# Side-chain changes in a minibinder against a bacterial DUF2442 domain-containing protein

Target sequence: MSSRKSTPRTSSSAGTNTFTAEPRAAGIDFTDDTLILRLADGRRLLVPLDWLPRLKNASASDRSRYELIDGGEEIRWPTLDEDLSVPGLLGLPD

Starting binder, 86 residues: SNLEAAKELENESEIALEIMLRLLKKYLPKGEVDKLKEEAREVFESLGYEVEMRKIVKPDGTRLDVIIISKNGQPVELAVLLKPPQ

The binder's third strand initially pairs with the target strand carrying R44 and L46. Its first helix covers those side chains and reaches target T31, T34, I36 and P48, while its sheet meets target W51 and G88, L89 and G91. All structures and outcomes here are computed, and none has been confirmed by experiment. Each round changes the reference, meaning the best design so far.

## Round 1: E14Q/L82F

E14Q/L82F is predicted to bind worse than the starting design. Neutral glutamine gives up the salt bridge from binder helix residue E14 to target R44, and on the third strand F82 only grazes target W51, as leucine did. The lost charge pair is a plausible cause, though untested alone.

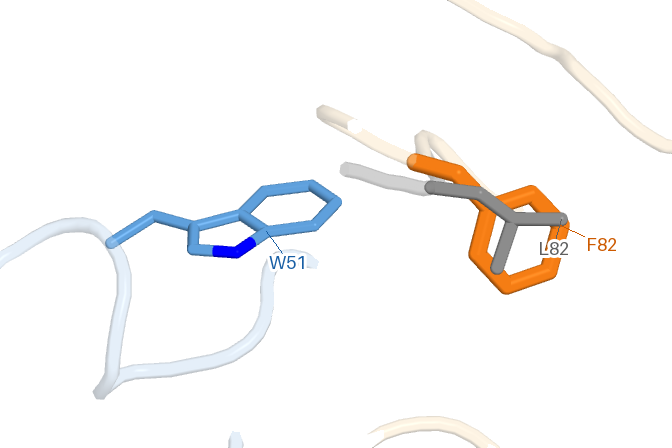
L82F beside target W51, with the old side chain gray, the new one orange and target residues blue. Each close-up shows one of several predicted models, with close polar atoms joined by dashes; some don't hold up in repeat predictions, and the text doesn't count them.

## Round 2: L21D/L64M

With L21D/L64M, predicted binding is far weaker. Binder L21 had rested against target T31, T34 and I36, and second-strand L64 against target W51; the variant cannot be placed reliably at all. Burying aspartate in a largely nonpolar patch is probably costly, but methionine may contribute too.

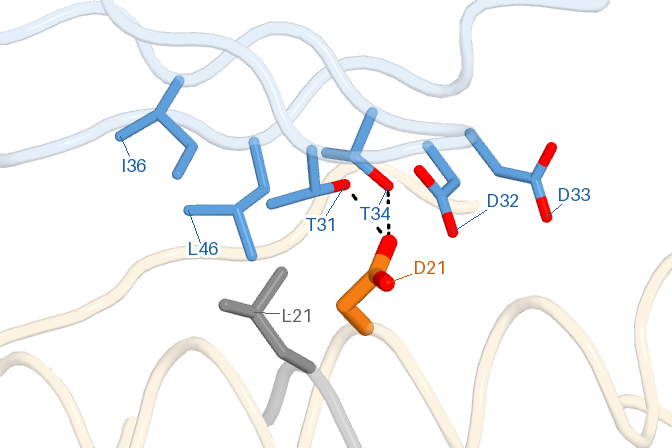
L21D with target T31, T34, I36 and L46.

## Round 3: E77I

E77I outperforms the reference in silico and replaces it. Binder E77 lay against target R43 and hydrogen-bonded to the R44 backbone, whereas isoleucine lies against R44 and L46. The binder repositions: its V76 and L78 take over backbone pairing with R44, its R54 reaches target F19, and its L64 leaves target W51. The third strand appears to slip by one residue, into a register that suits a nonpolar side chain at 77.

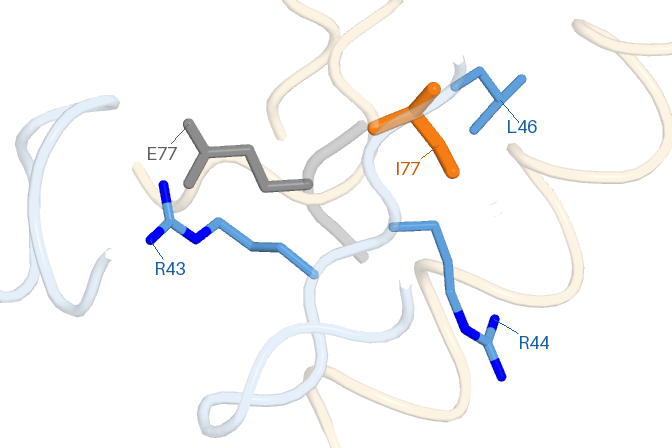
E77I with target R43, R44 and L46.

## Round 4: L78V/L82S

L78V/L82S scores below the new reference. On the binder's third strand, valine keeps the backbone pairing and touches target L45 and L90, but loses leucine's contact with F19. Serine gives up both packing and a backbone hydrogen bond with target W51. Either smaller side chain could leave nonpolar surface poorly covered.

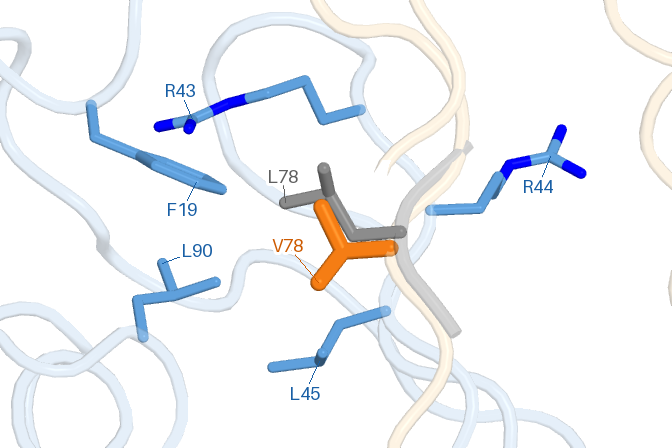
L78V with target F19, L45 and L90.

## Round 5: E14W/A79E

E14W/A79E is predicted to bind worse. Binder W14 leans on target R44, which glutamate only skimmed in the reference. E79, replacing an alanine marginally in contact with target L46, forms a salt bridge with R43 and backbone bonds with R44 and L46. However, the binder moves, and I77 replaces V76 in pairing with R44. This apparent return to the starting register may outweigh the new contacts.

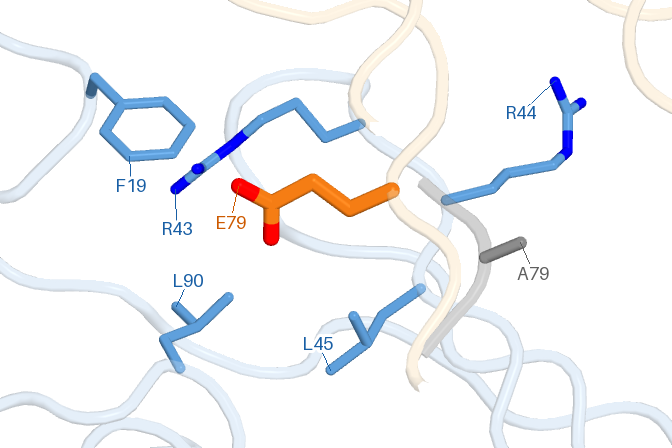
A79E near target R43, R44 and L45, with the old binder overlaid on the new pose.

## Round 6: K25I/L28Y

K25I/L28Y scores about level with the reference and is not kept. On the binder helix, isoleucine removes the salt bridge to target D33, while tyrosine retains leucine's contact with target P48 and extends to D50. These effects may cancel, or both may be small.

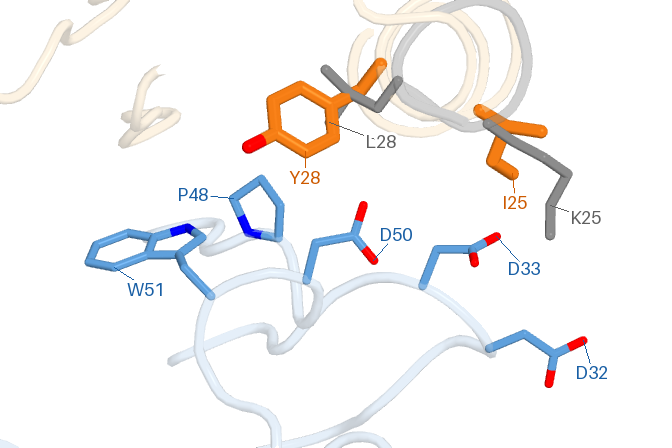
L28Y and K25I with target D32, D33, P48 and D50.

## Round 7: I77L

I77L underperforms in silico. Leucine still meets target R44 and L46, but binder L78 loses target L45, L81 loses W51, and K25 loses D33. Nonpolar character alone seems insufficient: isoleucine's β-branching, which favors strands, may seat this segment better.

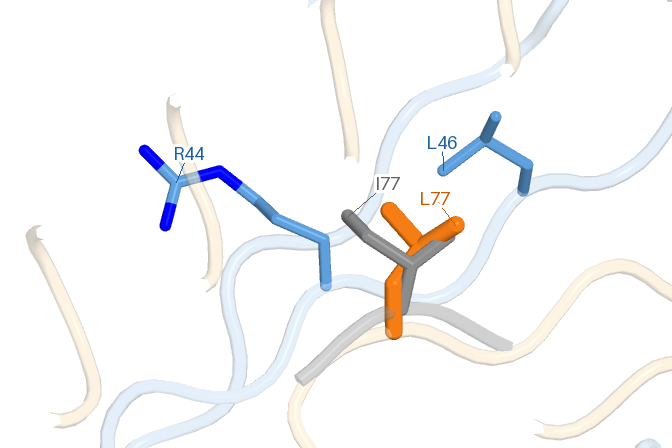
I77L with target R44 and L46.

## Round 8: K25L/I77W

Predicted binding is much weaker for K25L/I77W. Binder L25 cannot keep the salt bridge to target D33. W77 abandons target L46 for R43 and bonds to the R44 backbone, displacing binder V76 and L78 from that pairing. Since losing K25 was tolerated in round 6, the likelier culprit is a tryptophan too bulky for the reference register.

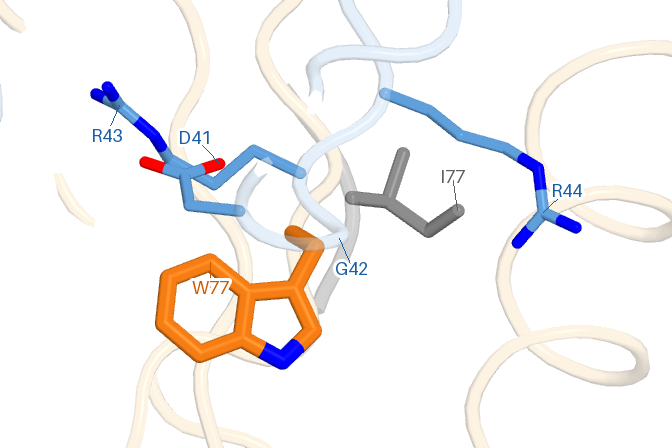
I77W near target R43 and R44, with the old binder overlaid on the new pose.

## Round 9: L24M/V76I

L24M/V76I scores above the reference, and both changes are carried forward. On the binder helix, flexible methionine keeps leucine's contact with target L46 and adds P48. I76 holds the same backbone bond to target R44 as valine, while binder L81 loses target W51. Wider nonpolar coverage by M24 could explain the gain, but neither change is isolated.

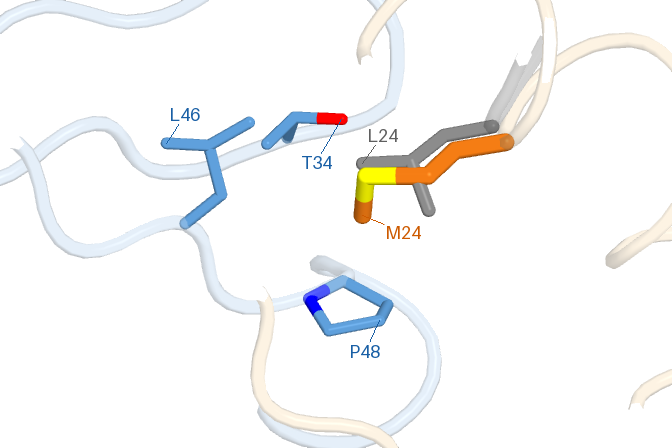
L24M with target T34, L46 and P48.

## Round 10: V66I/L82I

V66I/L82I is predicted to bind better and becomes the reference. On the binder's second strand, the larger I66 adds target L90 to its F19 contact. I82 reaches target V47 and L89 as well as W51, leucine's only partner. Binder K58 also gains a salt bridge with target D94, and L64 meets target L89. Together the isoleucines appear to fill this hydrophobic surface more closely.

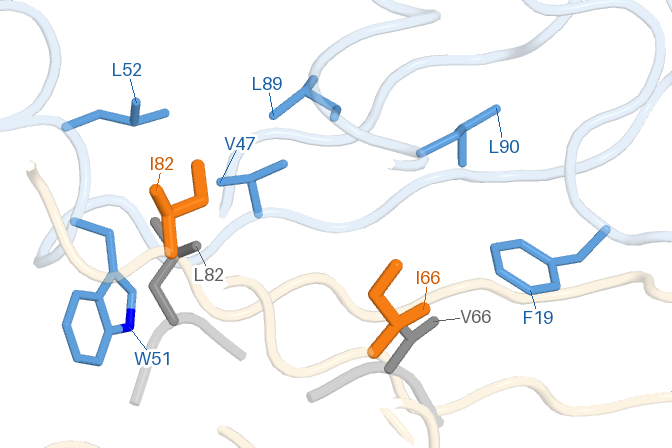
L82I and V66I with target F19, V47, W51, L89 and L90.

## Round 11: L21F

L21F weakens predicted binding. The ring touches the same target residues as leucine: T31, T34, I36 and L46. Elsewhere binder A79 gains target L46 and V80 trades L45 for W51, while L28 loses P48 and L64 loses L89. The extra bulk may unsettle packing beyond the helix.

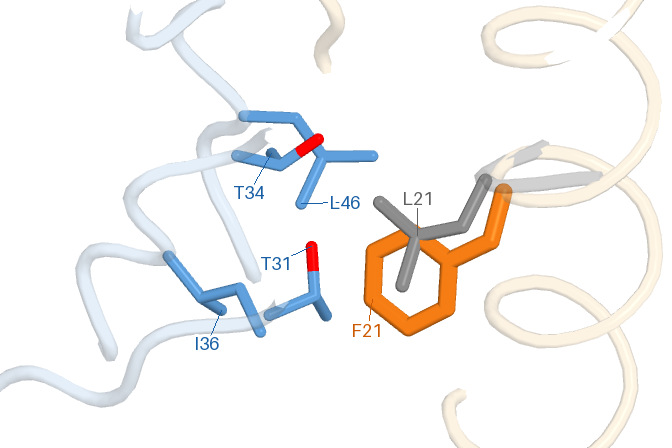
L21F with target T31, T34, I36 and L46, the old binder overlaid on the new pose.

## Round 12: I77K

I77K scores far below the reference. Lysine gives up the side-chain contacts with target R44 and L46 and bonds to the R44 backbone instead. The binder rearranges, its L78 taking over those contacts and its K58 losing target D94. A positive charge probably fits poorly between arginine and leucine, pushing the strand toward its starting register.

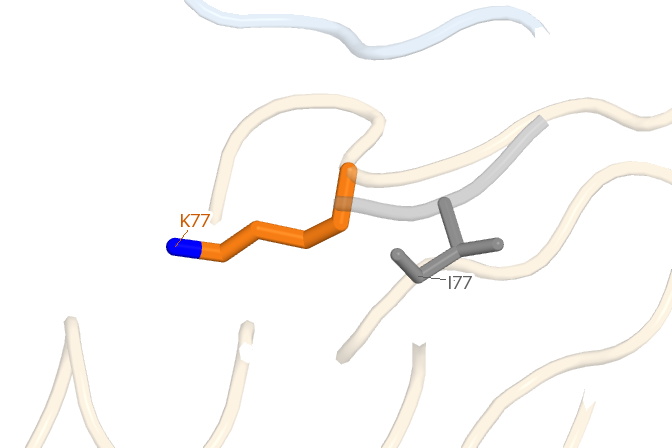
I77K, with the old binder overlaid on the new pose and no target residue near enough to draw.

## Round 13: L17V

L17V leaves predicted binding essentially unchanged, and the reference stands. The shorter side chain on the binder helix exchanges contact with target L46 for R44, suggesting some latitude in aliphatic size here.

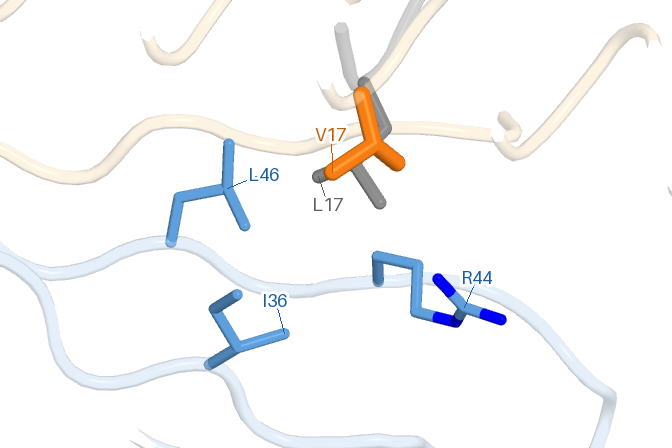
L17V with target I36, R44 and L46.

## Round 14: R54M/L78M

R54M/L78M underperforms the reference in silico. Binder M54, on the first strand, still touches target F19, and M78 keeps leucine's contacts while adding target R43. The losses lie elsewhere: binder L21 leaves target L46, K58 leaves D94, and L64 leaves L89. The local contacts do not reveal which change is responsible.

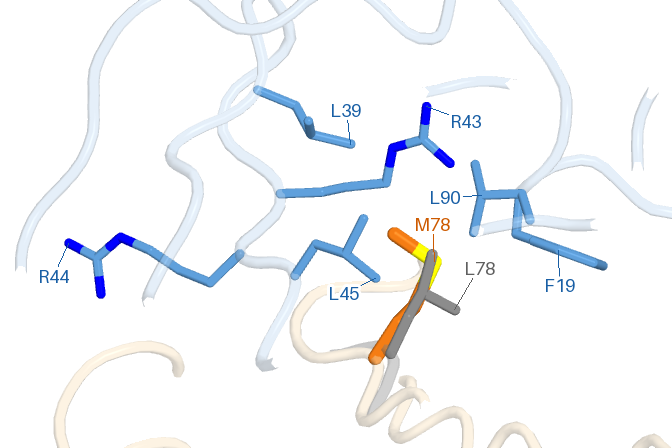
L78M with target F19, R43 and L45.

## Round 15: K25D

K25D scores about the same and is not adopted. Binder K25 had formed salt bridges with target D32 and D33; aspartate instead puts like charge near D33, while binder Q74 gains a hydrogen bond to target N17. As in round 6, these salt bridges seem dispensable, perhaps because water screens them.

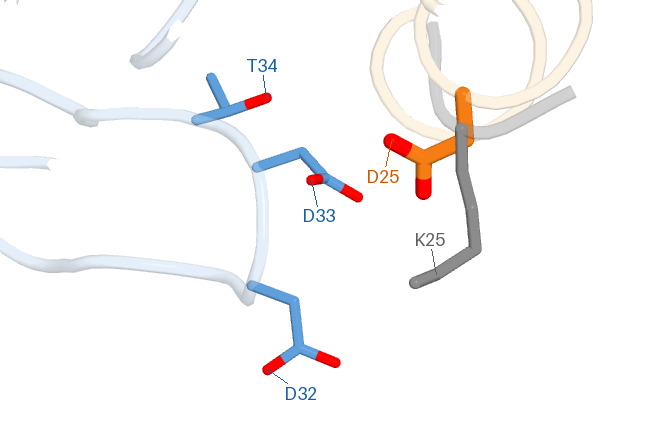
K25D with target D32 and D33.

## Round 16: I76V/V80L

I76V/V80L is predicted to bind worse. Both third-strand positions keep their backbone bonds, and L80 extends beyond target L45 to V47, W51 and L89. Yet binder L64 loses target L89, L81 loses P48, and K25 loses D33. Leucine may crowd a surface that binder I82 already covers, although undoing V76I could also matter.

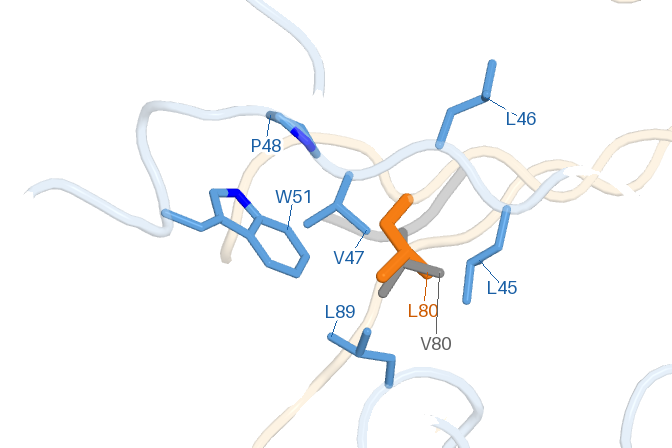
V80L with target L45, V47, W51 and L89.

## The final design and the target's preferences

The best design is that of round 10, carrying L24M/V66I/V76I/E77I/L82I. It is predicted to bind far better than the start, with a confidently modelled interface.

Final binder: SNLEAAKELENESEIALEIMLRLMKKYLPKGEVDKLKEEAREVFESLGYEVEMRKIVKPDGTRLDIIIISKNGQPIILAVLIKPPQ

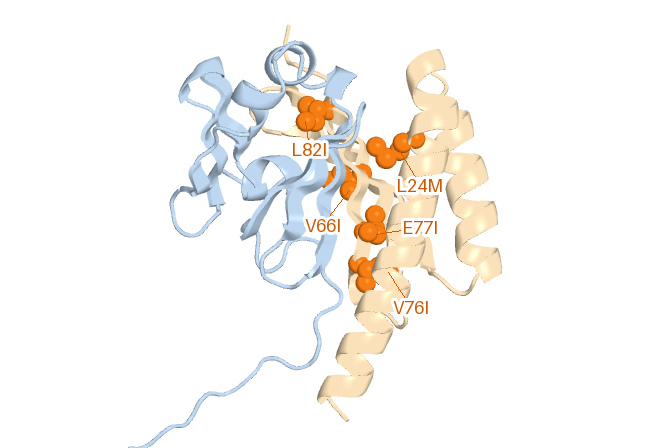
The final complex, with the target pale blue, the binder pale orange and side chains that differ from the start as orange spheres.

The predictions favor a strand that pairs with target R44 and L46 through the backbones of binder positions 76, 78 and 80, with isoleucine at 77 lying across those target side chains. The binder helix covers the same face, with leucine favored at 21 and methionine at 24 reaching target P48. On the other face, binder L78 and I66 meet target F19, V80 meets L45, and I82 sits among V47, W51 and L89. The preferences at 24, 66, 76, 78, 80 and 82 rest on paired changes and are less certain.

The predictions disfavor charge or aromatic bulk at binder positions 21 and 77, even leucine at 77, and, more tentatively, smaller residues at 78 and 82 or a larger one at 80. Positions 17 and 25 appear tolerant. Overall, they reward closely fitted aliphatic side chains that preserve the strand register more consistently than added bulk or salt bridges.